How can a small helical protein fit a surface where aromatic rings, which favor burial, lie among acidic and basic groups, which need water or polar partners? That is the problem posed by this site on bis(5'-nucleosyl)-tetraphosphatase [asymmetrical] from Cyanobacteriota.

The target sequence is: MKDEAFGIVPVFATETDSLFLLIQHQAGHWAFPKGHANQGESALETAKREFEEETGIRDCEVIEEPIFVERYSFVKEGKPSSVEHYSCAKEGESIEKTVTYFLAFVNSMEVQLQVEEVQNSVWSSFEDAVKLITFDGNRQVLREVKAFLDARKEC

The starting binder, 88 residues long, is: MTERERELRIMARVFALMARDPQAQALRARIAELDRRIARLRRQARRGEGDLAAILARIRQHVNEVFYLADMLRDMMRRLFRRLKRQE

This is the structural model for those sequences.
């Protein structure tokens, strides 16, 4: 079974610093904003809509290329009390998750949190963001974005 | 009542309903079980017990499942919030 989501890596850039927006979801984890497409939505449309819904931010420059991709998988086990009734994969089936992120430069650090999805947010340096991010996939995306930003500055 | 105050009140209802929802309870219980397995496997790896590559692969599989289930909980809360907001 394959599952796709789309998100934004939000950056507030000054001449000397890049700050990254992380959100704490109501489930407790710190990550970049993301979500699933509505019927007929493109990846970019989804990412921008989810970003605005979670953070209130519309005023940003979204970079269409490069994209940054987080990919992970697992095999659903046949253990009792599993979430077998949910609309995910059958017992023993591999689930493959892909999240495509677009880099966006924001013009303001003002955030209006969407309380149904997020409980907190922070603008963080790269080093602090690496520590704060809950899951390795987002952390790898952050590192790839940082490398891109560093290469861009040297041009 | 401001829109933000209304949303906070609706979110409090979402938390209360999620606490009693059987599917949300099952997801949280599975996450808790997986967290315990991850902790055990990490101890085995530190003690040098068994095949390290296999242990690390098993840990990664469990961490990936936790990540997926956390997102499922988020999606459930989001849908419930939208439903409650429409009812007002």
């Amino acid at each position: 079974m394959k599952d796709e989501a789309f998100g934004i890596v939000p950056v507030f850039a000054t001449e000397t610093d890049s700050l990254f927006l992380l959100i704490q979801h109501q489930a407790g984890h710190w990550a970049f904003p993301k979500g699933h497409a509505n019927q007929g939505e493109s990846a970019l449309e989804t990412a921008k809509r989810e970003f605005e819904e979670e953070t209130g931010i519309r005023d940003c420059e979204v970079i269409e290329e490069p994209i940054f991709v987080e990919r992970y998988s697992f095999v659903k086990e046949g253990k009792p009390s599993s979430v077998e009734h949910y609309s995910c994969a059958k017992e023993g089936e591999s689930i493959e998750k892909t999240v495509t992120y677009f880099l966006a430069f924001v013009n303001s650090m003002e955030v209006q949190l969407q309380v149904e999805e997020v409980q907190n947010s922070v603008w963080s340096s790269f080093e602090d963001a690496v520590k704060l991010i809950t899951f390795d996939g987002n952390r790898q995306v952050l590192r790839e974005v940082k490398a891109f930003l560093d290469a861009r500055k040297e041009c | 009542m401001t829109e933000r105050e209304r949303e906070l009140r609706i979110m409090a209802r979402v938390f209360a309903l999620m606490a009693r929802d059987p599917q949300a309870q099952a997801l949280r219980a599975r996450i808790a079980e997986l967290d315990r397995r991850i902790a055990r496997l990490r101890r085995q790896a530190r003690r040098g017990e068994g095949d390290l590559a296999a242990i690390l692969a098993r840990i990664r599989q469990h961490v990936n499942e936790v990540f997926y289930l956390a997102d499922m909980l988020r999606d459930m809360m989001r849908r419930l919030f939208r439903r409650l907001k429409r009812q007002e």

All structures and binding changes here come from computation, and none from experiment. Each step mutates the template, meaning the best design so far, and is ranked against it. The starting binder meets the target mainly through helix 3, with support from helices 1 and 2.

Q: What does M72→K, in the binder's helix 3, do?

A: Predicted affinity falls, and the template stays. The methionine rests against target Y86, whereas the lysine variant cannot be placed reliably on the target. A charged tip may be a poor substitute for a nonpolar one beside this ring.

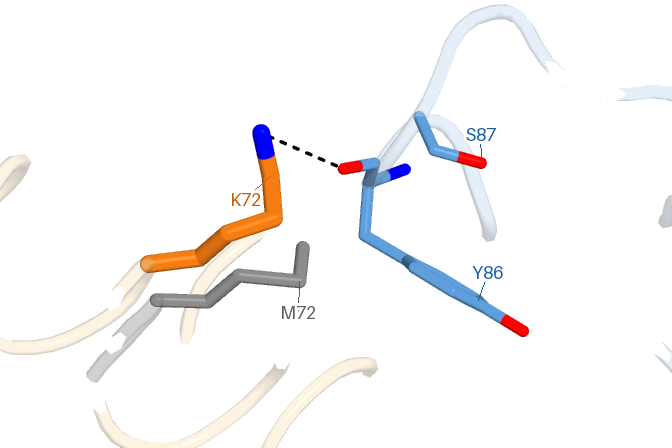
Binder mutation M72→K is shown with the old side chain in gray, the new one in orange, and target Y86 and S87 in blue. In every panel, a dashed line is a polar contact in that particular model; the discussion ignores those that don't recur across predictions.

Q: How does R4→Y/L8→F/N64→Q, spanning helices 1 and 3, fare?

A: The trio lowers predicted affinity and is dropped. In the template, R4 grazes target Q112 and L8 leans on target V115, while N64 lies against target Y72 and F74 and hydrogen-bonds to the backbone of S73. Larger side chains might strain these fits, but with no dependable model of the new complex, no single mutation can be blamed.

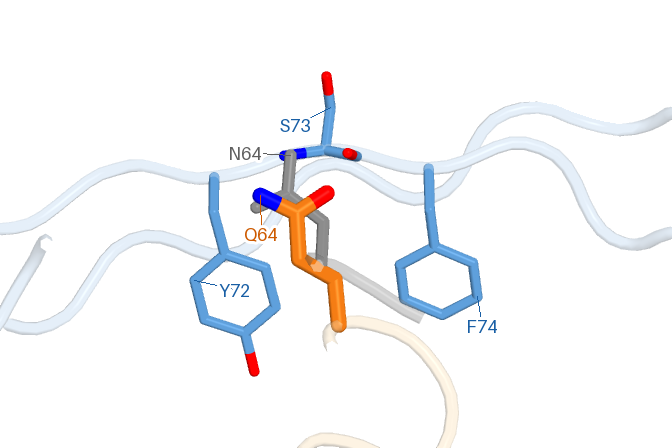
Binder mutation N64→Q appears with target Y72, S73 and F74.

Q: What about N64→I alone?

A: Predicted affinity falls, so asparagine stays. Isoleucine's branched, nonpolar side chain cannot hydrogen-bond to the backbone of target S73. That may contribute, as may its shape, though how this variant would sit is uncertain.

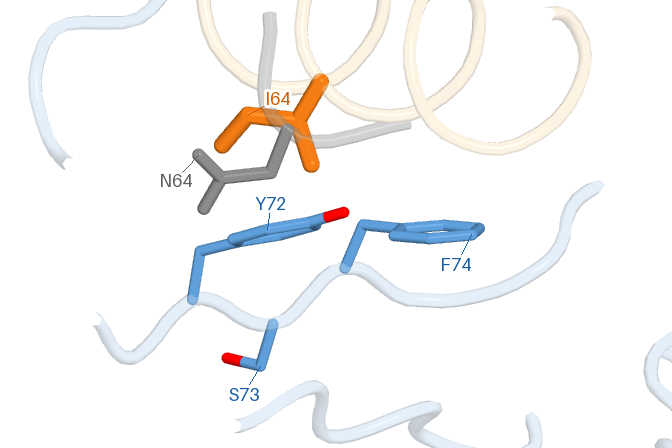
Binder mutation N64→I is drawn beside target Y72, S73 and F74.

Q: What follows from R30→Y/N64→Y, in helices 2 and 3?

A: Predicted affinity holds about level, and the template is unchanged. Binder position 30 trades a salt bridge with target E77 for packing and a backbone hydrogen bond at target G78. Binder Y64 still meets target Y72 and F74 but loses the bond to S73. Gains and losses may cancel, so that bond does not seem indispensable.

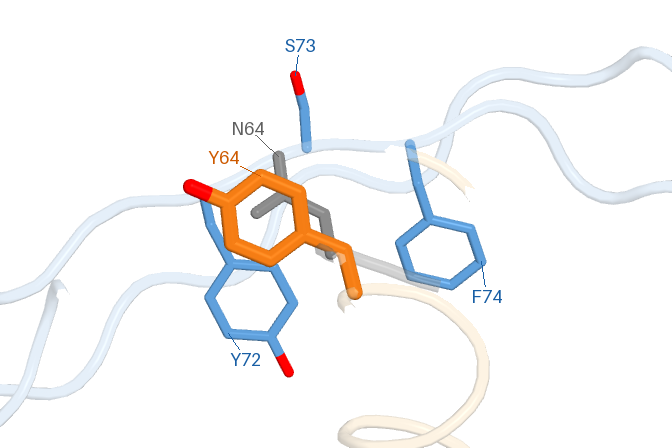
Target Y72, S73 and F74 accompany binder mutation N64→Y.

Q: How does the binder respond to R37→K/R58→K/R82→E, also in helices 2 and 3?

A: Its predicted affinity falls, and none of the three is kept. Binder R37 pairs with target E77, R58 has no lasting partner, and R82 pairs with target E53 while lying near target R49. Disturbing either salt bridge could be costly, but the variant yields no trustworthy arrangement to check.

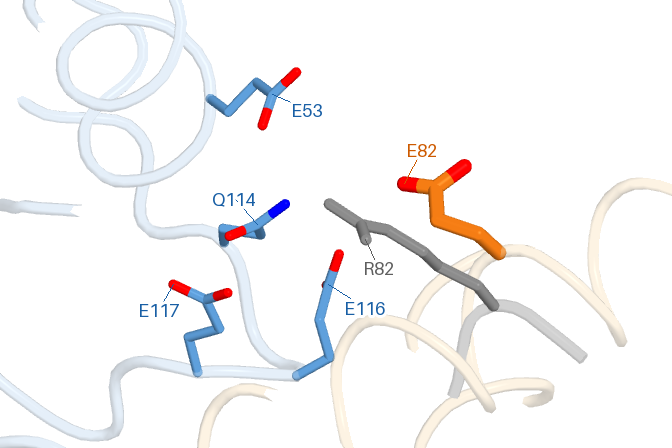
Binder mutation R82→E is shown with target E53, Q114, E116 and E117.

Q: What happens with R4→N/Y68→K/R74→H, in helices 1 and 3?

A: Predicted affinity falls, leaving the template as it is. Binder Y68 nestles among target D3, Y72, F74, I95 and K97, hydrogen-bonding to D3. Binder R74 reaches target H25, E54 and the backbone of K34, while binder R4 is peripheral. Putting a charge in place of the enclosed ring is a plausible culprit, though the mutations come together and their new contacts are unresolved.

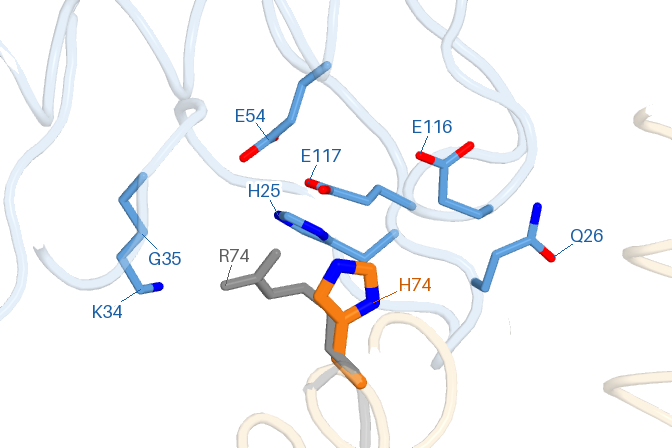
Binder mutation R74→H, overlaid on the template's pose, appears with target H25, K34 and E54.

Q: Where does L27→I/Y68→F/D71→E, in helices 2 and 3, lead?

A: Predicted affinity rises sharply, and this variant becomes the template. Binder I27 touches target V83, as leucine does. Without the hydroxyl, F68 gives up the hydrogen bond to target D3 and sits among the largely nonpolar target residues M1, Y72, F74, Y86 and I95.

Binder E71, one methylene longer than aspartate, keeps the salt bridge to target K34 and adds another to K97, plus a hydrogen bond to target H29. Both a more hydrophobic ring and a longer acid plausibly suit their surroundings, but this step cannot apportion the credit.

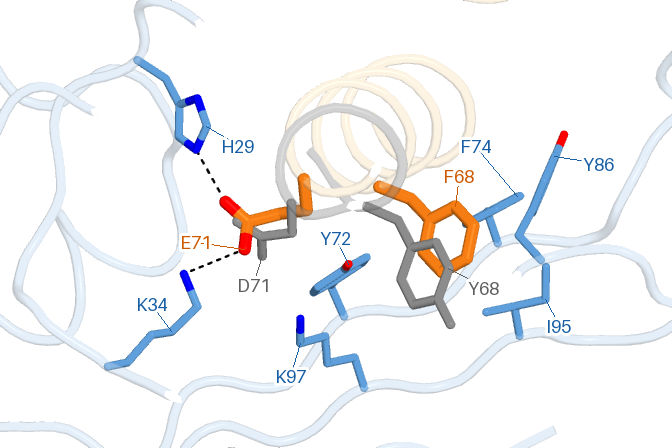
Binder mutations Y68→F/D71→E are drawn with target H29, K34, Y72, F74, Y86, I95 and K97.

Q: What is the effect of R37→K/F81→N, in helices 2 and 3?

A: Predicted affinity falls, and the pair is set aside. Binder K37 fails to keep arginine's salt bridge with target E77, so equal charge need not mean equal contacts. Binder F81 covers target V115 and E116, while the smaller, polar N81 reaches only E116. Either loss could matter.

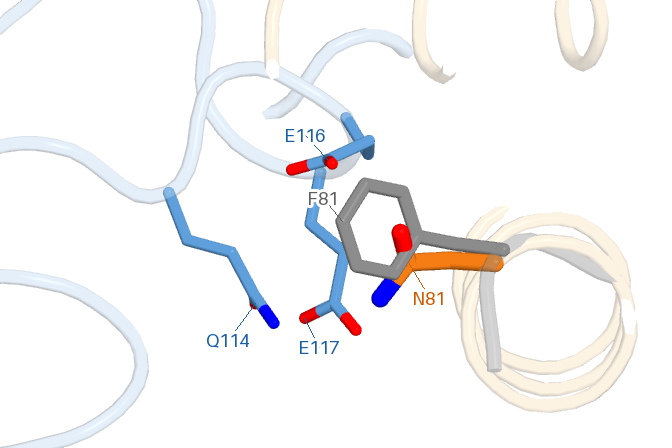
Binder mutation F81→N appears with target Q114, E116 and E117, with the old binder overlaid on the new pose.

Q: What comes of reversing a charge in helix 3 with R74→D?

A: Predicted affinity rises, and D74 joins the template. The arginine forms salt bridges with target E54 and E117, but also sits near the positive target K34. Aspartate keeps a hydrogen bond to target H25 and gains others to the backbone of target Q26 and A27. This compact fit, perhaps with relief of repulsion from K34, appears to outweigh both the lost bridges and the nearby negative charge of E117.

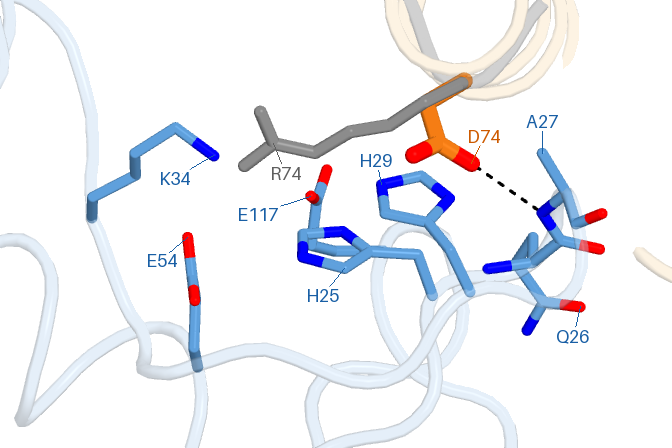
Binder mutation R74→D is shown with target H25, Q26, A27, K34, E54 and E117.

Q: And reversing a charge one helical turn away, with E71→R?

A: Predicted affinity falls steeply, so glutamate stays. Binder E71 bridges target K34 and K97, and the arginine variant finds no convincing placement. Because the mutation comes alone, the position clearly matters to the prediction, most likely because attraction to these lysines turns into repulsion.

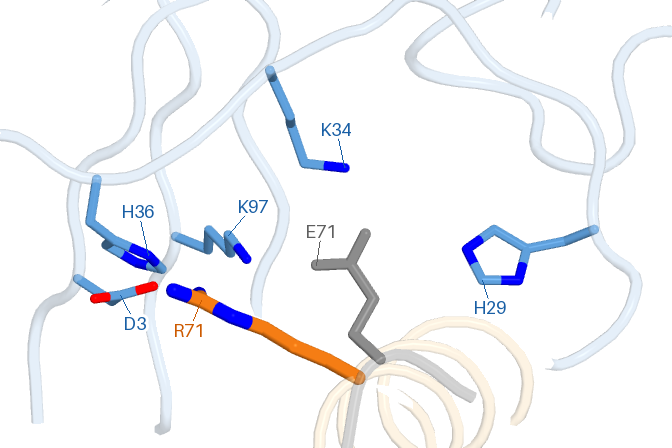
Binder mutation E71→R, overlaid on the template's pose, appears with target D3, H29, K34, H36 and K97.

Q: How does Q23→R/M72→L/F81→W, in helices 2 and 3, compare?

A: It brings a large fall in predicted affinity and is discarded. Binder R23 loses glutamine's contact with target H85. L72 only brushes target Y86, where methionine lies against both H85 and Y86, and W81 keeps the contact with target E116.

Although binder R82 gains a salt bridge to target E117, helix 1 loses packing against target V115 and Q26. The damage seems to spread beyond the mutated sites, and its source is not isolated.

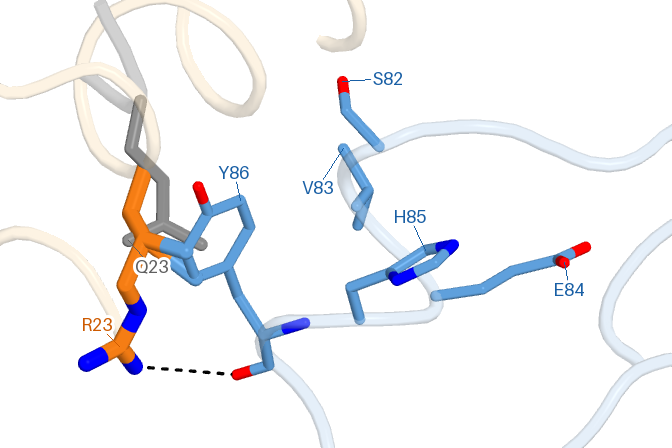
Binder mutation Q23→R is drawn with the target stretch from S82 to Y86.

Q: What does F15→K do in helix 1?

A: Predicted affinity rises, and K15 is carried forward. Phenylalanine merely rests against target Q26, whereas lysine hydrogen-bonds to it, suggesting that this amide prefers a polar partner. Elsewhere, binder M11 and R82 gain contact with target E116, and binder Q23 leaves target H85.

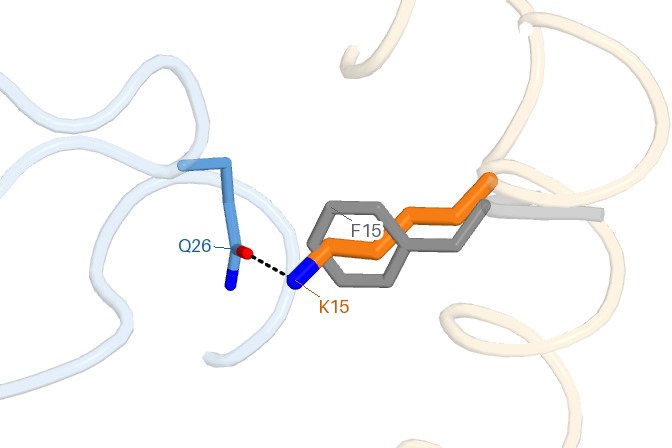
Binder mutation F15→K appears beside target Q26.

Q: What results from V63→G/L69→K, both in helix 3?

A: With this pair predicted affinity rises, and both enter the template. Binder L69 only skims target V83, but K69 forms a salt bridge with target E84. G63 surrenders most of valine's contact with target F135.

Packing shifts too: binder F67 gains target K97 and F68 gains target S73 and E96, while binder Q61 and N64 leave target F74 and M72 leaves target Y86. The salt bridge is an appealing explanation, since glycine usually destabilizes helices, but neither mutation is tried alone.

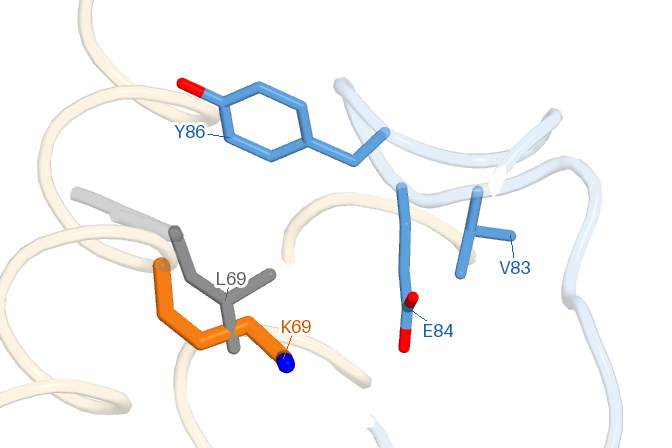
Binder mutation L69→K is shown with target V83, E84 and Y86.

Q: What if a helix 2 side chain is shortened by Q23→A?

A: Predicted affinity hardly moves, and the template keeps Q23. Glutamine lies against target V83, which alanine scarcely reaches, so this contact probably contributes little.

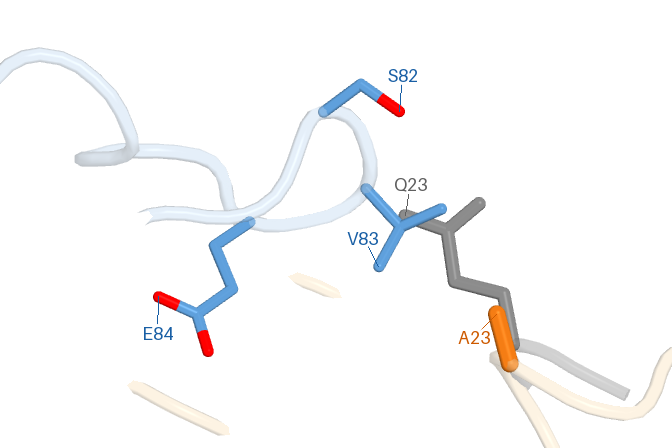
Binder mutation Q23→A is drawn with target S82, V83 and E84.

Q: How does D75→H, in helix 3, turn out?

A: Predicted affinity is essentially unchanged, and D75 remains. The aspartate has no regular partner, and histidine makes only glancing contact with target V83 and H85, apparently too little to count.

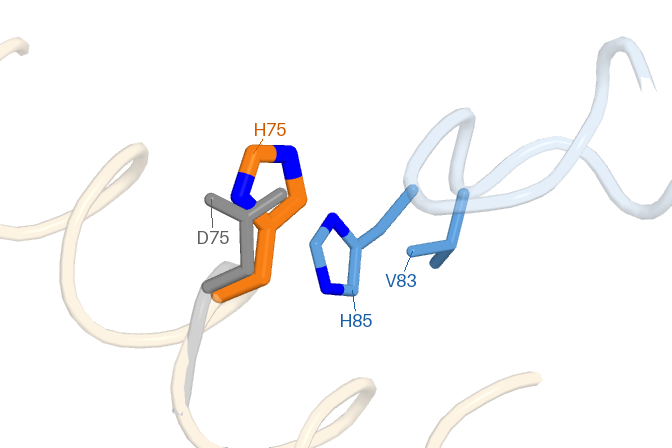
Binder mutation D75→H appears with target V83 and H85.

The best design of the series carries F15→K/L27→I/V63→G/Y68→F/L69→K/D71→E/R74→D. Its predicted affinity is far above that of the start, and its interface is modelled with confidence.

Its sequence is: MTERERELRIMARVKALMARDPQAQAIRARIAELDRRIARLRRQARRGEGDLAAILARIRQHGNEVFFKAEMLDDMMRRLFRRLKRQE

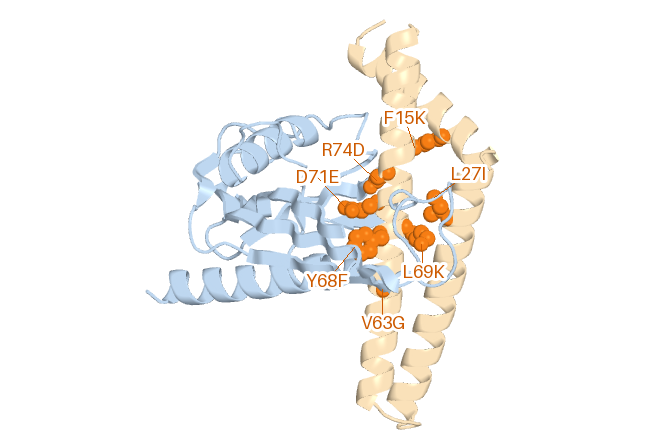
The whole final complex shows the target in pale blue and the binder in pale orange, with side chains that differ from the start as orange spheres.

The predictions favor a binder whose helix 3 combines an aromatic center with well-matched polar groups. Binder F67 and F68 cover the target patch around Y72, F74, Y86, I95 and F135. Beside them, the preferred choices are a long acid at 71 for target K34 and K97, and a short hydrogen-bond acceptor at 74 for target H25, H29 and the backbone of A27. Lysine at 69, favored together with glycine at 63, pairs with target E84. On helix 1, nonpolar L8 and M11 cover target V115, and a hydrogen-bond donor at 15 suits target Q26.

The predictions argue most clearly against arginine at binder position 71, and also against lysine at 72 and isoleucine at 64. With less certainty, because other mutations accompany them, they discourage lysine at 37 or 68, leucine at 72, and asparagine or tryptophan at 81. Trimming position 23 to alanine or placing histidine at 75 is expected to make little difference.